The target is the transcription modulator YdgT from Salmonella paratyphi A: MTVQDYLLKFRKISSLESLEKLFDHLNYTLTDDMDIVNMYRAADHRRAELVSGGRLFDVGQVPQSVWRYVQ

The starting antibody Fv, with each chain numbered sequentially: VH: QITLKESGPTLVKPTQTLTLTCTFSGFSLSTGSVRFSWIRQPPGKALEWLASILSSDQKHYNPSLKSRLTVTKDTSKNQVVLTMTNMDPVDTATYYCAREFSFQFAYWGQGTLVTVSS VL: DIQMTQSPSSLSTSVGDRVTITCRASQDISDVLAWYQQKPGKAPKLLIYDATKLQSGVASRFSGSGSGTDFTFTISSLQPEDVATYFCQQGLSRSFTFGQGTKLEIK

Structure prediction before any mutation:
């Protein structure tokens, strides 16, 4: 699955608490290295959206000023 | 601000078990992808990743050292603990704890040199 | 395990020169590669992540390029404070491995 595919799954979630539950489940169950990387990137992207008041960003378009609150 | 600090013995005899503690602070609730990792560096040599533990308590070990390593955490003390059994002089290294974020290590402790000799 | 091989092992050049260091992965790691600077007695400092992205607070003279198996780290104009050892690191396998390092000195 791509970063976009995982992002669509995370976008069904509106709270950081629920996002972290799904992330932990996927982190436990996924076995393919590239799927895990894509999932992590999508989760971080969704964390950035949620800390920005739910503002949506396209993949690759999260501003650097937002990333420092996620990292 | 995120801080990490290693503590433990600096001298260990061959066959003994090493226990190192990493004390951390400054983490927010904003990310579940954070892993605490132990990484060592023998004098003048490359870094070697040893083990990681996630905030969810999932654990990963370097396959070549897996039988000798245990990583645990104590969230009430803000600590991560590494145990490495059957120490040998070749295990002499600086041991770091580090915070991983999305497959890279932006935050490191100062490191502690552990010498293994009789 | 994914092996990371750096070239050169050491390099001596002049202030203001362009520095190029390469790293090769034993298998395709996509863009999941980081570059670090380490000074004697200090922990590594993250410079570049995801092969090309500059870490916050890092000078713009540092850059990275590449994907797959071949990666390049560049200092566009060497400064005196850039004397250090530089490492690459792969993050794809979650069994992280590091390059052996390139020691950079000034003539």

All structures and binding outcomes here are computer predictions, judged by a model's score for the interface rather than measured.

## Round 1

What does heavy L54F/E100N do, when L54 only grazes target N27 and Y40, and E100 has no lasting contact?

The pair is slightly superior by the score and becomes the working design. In CDR-H2, F54 rests against target F23, N27 and Y40, while N100 makes no stable contact. A ring plausibly suits this aromatic patch, though neither swap is tested alone.

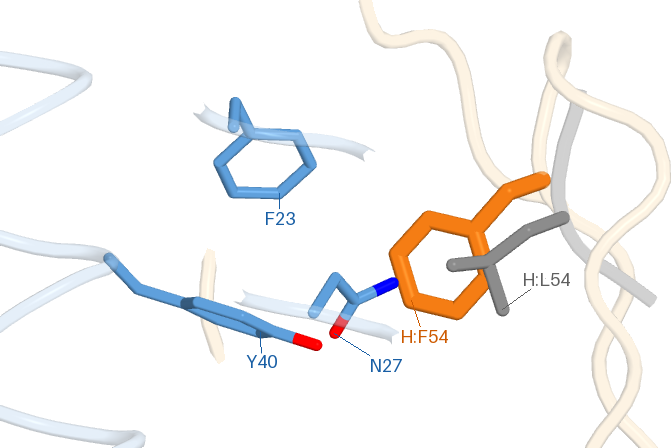
Heavy L54F, with the old side chain gray, the new one orange, and target F23, N27 and Y40 blue. Each close-up shows one of several predicted models, with close polar atoms joined by dashes; the description keeps to bonds found in a majority of the models.

## Round 2

In CDR-H1, T31 has no regular partner and G32 brushes target E20, so how does heavy T31L/G32S fare?

Predicted binding hardly moves, and the working design stays. L31 meets target L16 and E20, and S32 hydrogen-bonds to E20. Heavy F54 loses target F23, which may offset these gains.

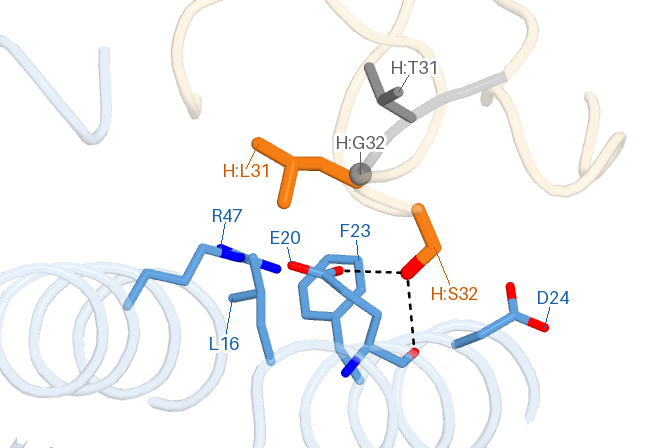
Heavy T31L/G32S near target L16, E20 and D24, with the old binder overlaid on the new pose.

## Round 3

What comes of heavy A106L with light F96Y, where neither original CDR3 residue reliably touches the target?

These swaps are predicted to strengthen binding, and both are kept. L106 reaches target Q71, light Q55 gains a hydrogen bond to Q71, and heavy F101 meets target W67. Y96 finds no steady partner. Better packing around the target's C-terminus is a likely reason, but the credit cannot be divided.

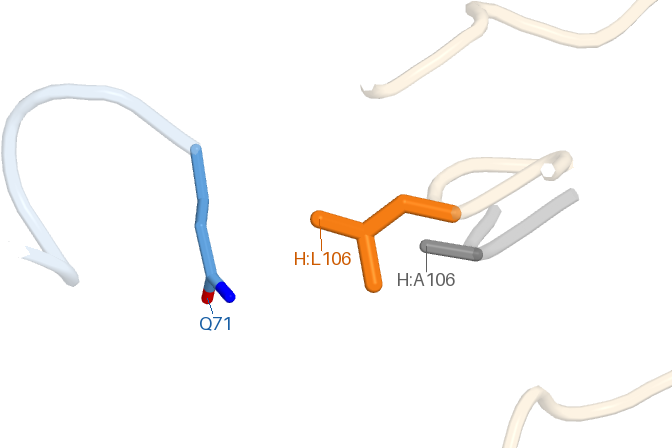
Heavy A106L beside target Q71.

## Round 4

Heavy G32 skims target E20, and light S93 skims target D33. What follows from heavy G32S with light S93T?

The score is about level, so neither is kept. S32 hydrogen-bonds to target E20 and D24, and T93 lies against D33, but heavy Q58 loses a bond to target N27. Contacts seem merely to be traded.

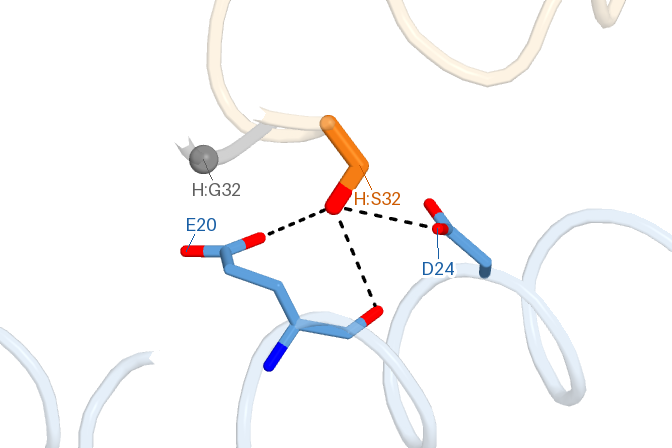
Heavy G32S with target E20 and D24.

## Round 5

How does heavy R35I with light S56L compare, given that R35 scarcely reaches target Y40 and S56 scarcely reaches target Q64?

It is superior by the score and becomes the working design. In CDR-L2, L56 leans on target Q64 and R68, while I35 still only grazes Y40. Either the added packing or the removal of a bulky, charged arginine could be responsible.

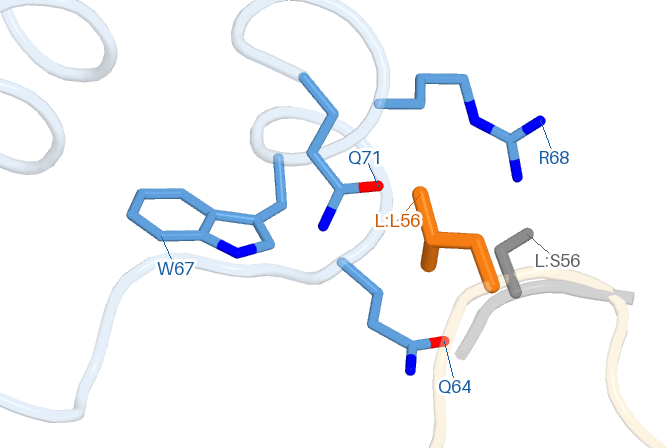
Light S56L among target Q64, W67, R68 and Q71.

## Round 6

What about light K53S/L56S, where K53 has no stable contact and L56 lies against target Q64 and R68?

Binding is predicted to stay much the same, and the working design stands. S53 has no partner either, and S56 just brushes Q64. Giving up the leucine costs little here, which suggests that heavy R35I mattered in round 5.

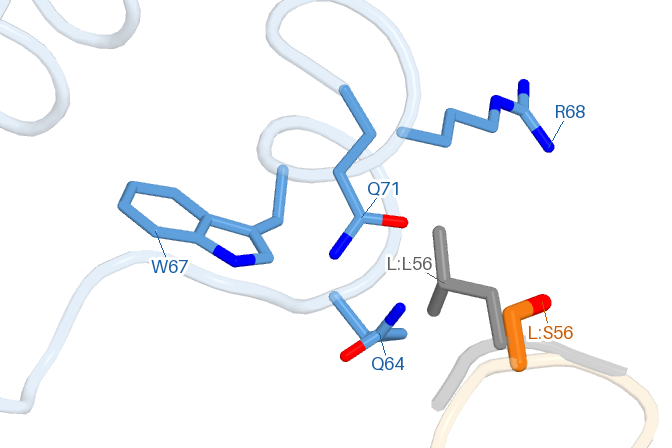
Light L56S near target Q64 and R68.

## Round 7

Heavy F54 rests on target N27 and Y40, and heavy L106 on target Q71. How does heavy F54S/A-for-L at 106, written F54S/L106A, turn out?

The variant is inferior by the score and is dropped. Neither small side chain holds a target contact. Lost packing is the probable cause, at either site or both.

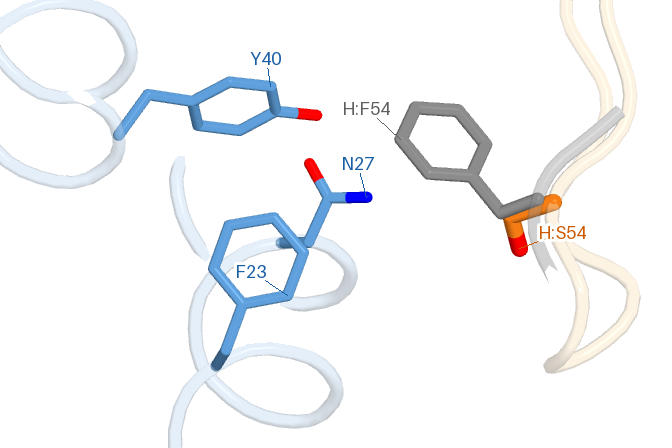
Heavy F54S with target F23, N27 and Y40.

## Round 8

Heavy Q58 hydrogen-bonds to target N27 and touches Y28, while light D31 forms a salt bridge with target R41. What do heavy Q58N and light D31N bring?

They make little predicted difference and are set aside. The shorter N58 retains only Y28, and the neutral N31 hydrogen-bonds to R41. New CDR-H1 contacts with target R47, V51 and Y69 may compensate.

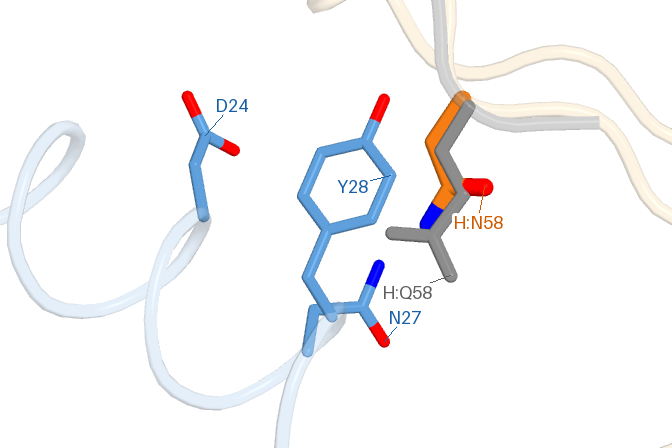
Heavy Q58N beside target D24, N27 and Y28.

## Round 9

With I35 just reaching target Y40, and F54 set against N27 and Y40, what is the effect of heavy I35Q/F54T?

Binding is predicted to weaken, so the working design stays. Q35 remains at the fringe of Y40, and T54 only skims N27. Losing the ring may contribute, as may the more polar residue at 35.

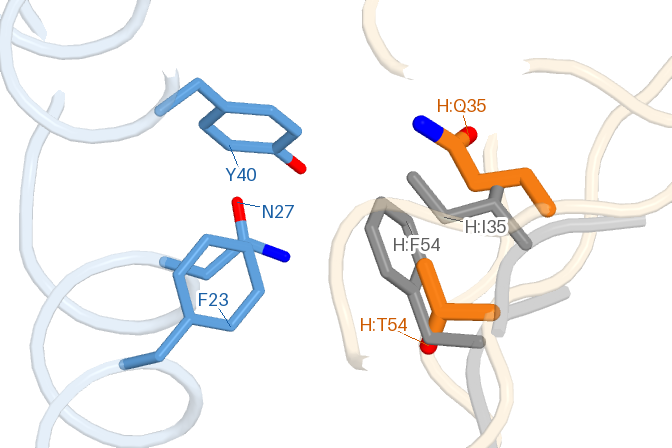
Heavy I35Q/F54T near target F23, N27 and Y40.

## Round 10

How does heavy F54N/F103W fare, when F54 contacts target N27 and Y40, and F103 in CDR-H3 covers target V37, Y40 and R41?

It roughly ties with the working design and is not adopted. N54 touches target D24 and N27 only lightly, and W103 just grazes the old partners of F103. The contacts do not readily explain the tie, though new hydrogen bonds from heavy S56 and Q58 to D24 might help.

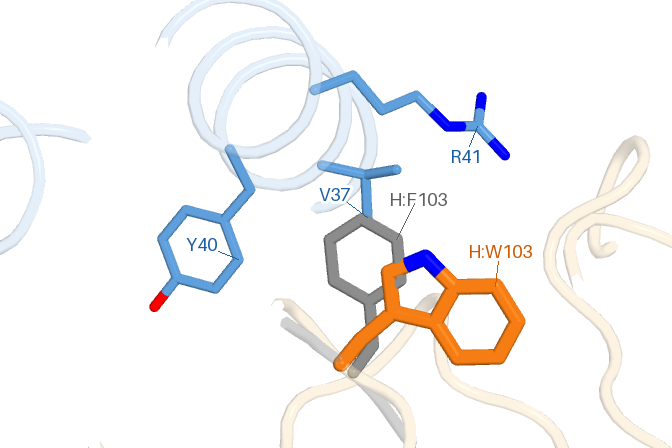
Heavy F103W with target V37, Y40 and R41.

## Round 11

Heavy S56 sits against target D24, and heavy S102 hydrogen-bonds to target D44. What happens with heavy S56A/S102H?

The pair is predicted to weaken binding and is discarded. A56 merely brushes target N27, while H102 keeps the D44 bond and presses on target Y40 and R41. The binder shifts and heavy S33 loses target E20 and F23, possibly outweighing the new contacts.

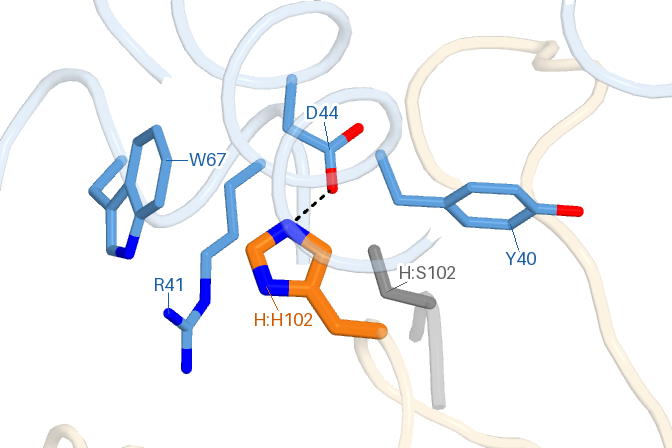
Heavy S102H among target Y40, R41, D44 and W67.

## Round 12

What does heavy S33Y/R99S do, given that S33 hydrogen-bonds to target E20 and touches F23, and R99 grazes target Q71?

By the score, little changes, and the working design remains. Y33 lies against target E20, F23 and R47, while S99 has no lasting contact. The ring's packing may make up for the lost hydrogen bonds.

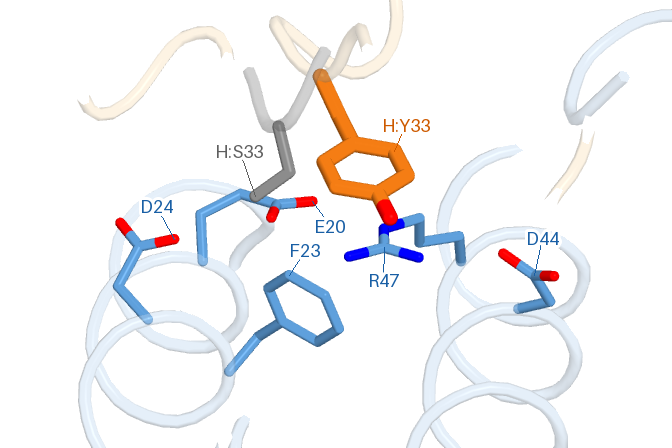
Heavy S33Y near target E20, F23 and R47.

## Round 13

Heavy S102 bonds to target D44, and light L56 leans on target Q64 and R68. Where does heavy S102H with light L56S land?

It comes out about even by the score and is not kept. The pose shifts, with H102 bonding to D44 and meeting target R41 and W67, while light S56 retains R68. Histidine thus seems tolerable, pointing to heavy S56A, or that particular pairing, as the cost in round 11.

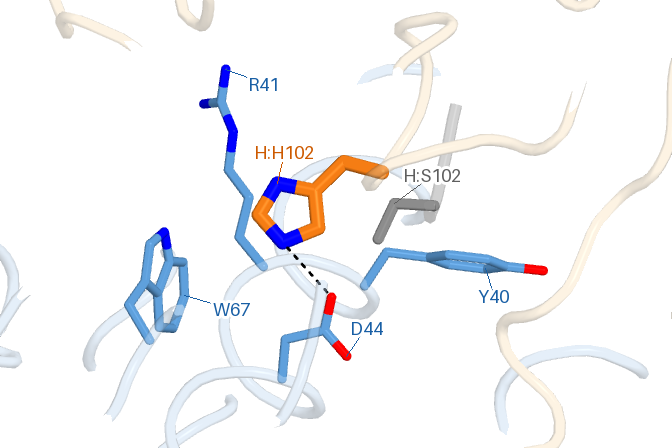
Heavy S102H beside target R41, D44 and W67.

## Round 14

What results from heavy S56W with light Q55Y, when S56 touches target D24 and Q55 hydrogen-bonds to target Q71?

This design is slightly inferior by the score and is left behind. W56 spreads over target E20, K21 and D24, but Y55 loses the Q71 bond. Heavy S33 also loses contacts with target E20 and F23, so the large ring may be displacing its neighbours.

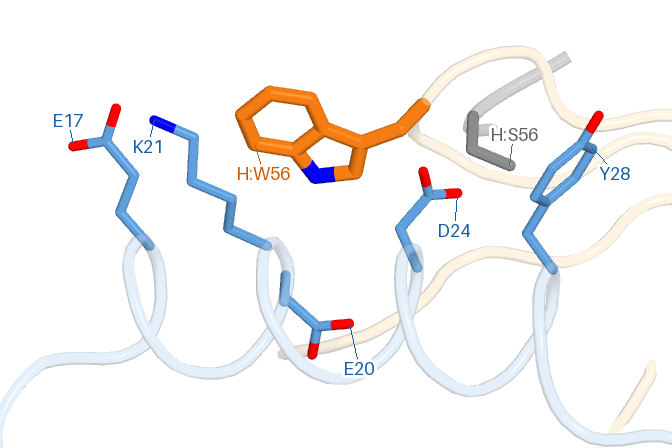
Heavy S56W with target E20, K21 and D24.

## Round 15

Heavy F54 meets target N27 and Y40, and light L56 meets target Q64 and R68. How does heavy F54S with light L56S compare?

The swaps are predicted to weaken binding and are not carried forward. S54 has no stable contact, and S56 only skims Q64. Since light L56S appears in two level rounds, the loss of F54 is the likelier cause.

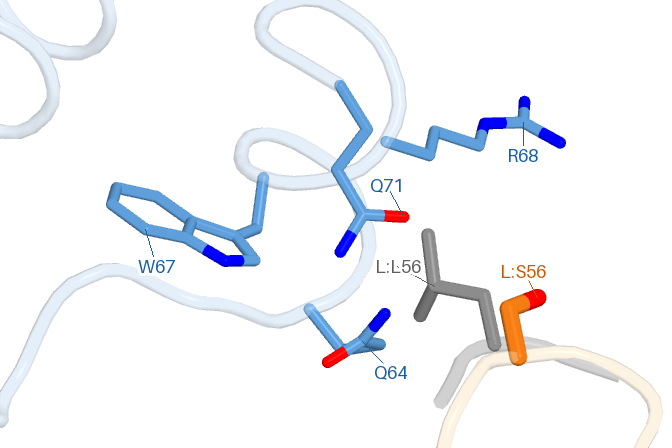
Light L56S near target Q64, W67 and R68.

## What the predictions favor

The best design is the working design from round 5, far superior to the start by the score. It carries heavy R35I/L54F/E100N/A106L and light S56L/F96Y, and its interface is modelled with confidence.

Its sequence: VH: QITLKESGPTLVKPTQTLTLTCTFSGFSLSTGSVIFSWIRQPPGKALEWLASIFSSDQKHYNPSLKSRLTVTKDTSKNQVVLTMTNMDPVDTATYYCARNFSFQFLYWGQGTLVTVSS VL: DIQMTQSPSSLSTSVGDRVTITCRASQDISDVLAWYQQKPGKAPKLLIYDATKLQLGVASRFSGSGSGTDFTFTISSLQPEDVATYFCQQGLSRSYTFGQGTKLEIK

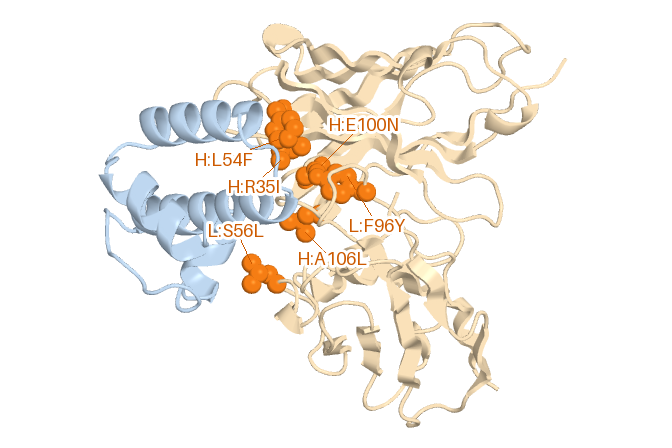
The final complex, with the target pale blue, the binder pale orange and the side chains that differ from the start as orange spheres.

The predictions favor hydrophobic packing around target Y40, supplied by heavy F54 and F103, and at the target's C-terminus, supplied by heavy F101 and L106. Isoleucine at heavy 35 accompanies a gain that its contacts do not explain, while leucine at light 56 looks optional. All swaps come in pairs, so these individual preferences are inferences.

Polar partners surround this packing. Acidic light D31 and D50 pair with target R41, though asparagine at 31 appears tolerated. Heavy S33, Q58 and S102 hydrogen-bond to target E20, N27 and D44 respectively, and light Q55 to target Q71. Light V32 and L92, never varied, cover target V37 and M34.

The predictions argue against serine or threonine at heavy 54, although asparagine there holds level alongside heavy F103W. They also lean toward keeping serine at heavy 56 over alanine or tryptophan. Extra contacts around target E20 bring no predicted gain, so weigh each new contact against those lost elsewhere.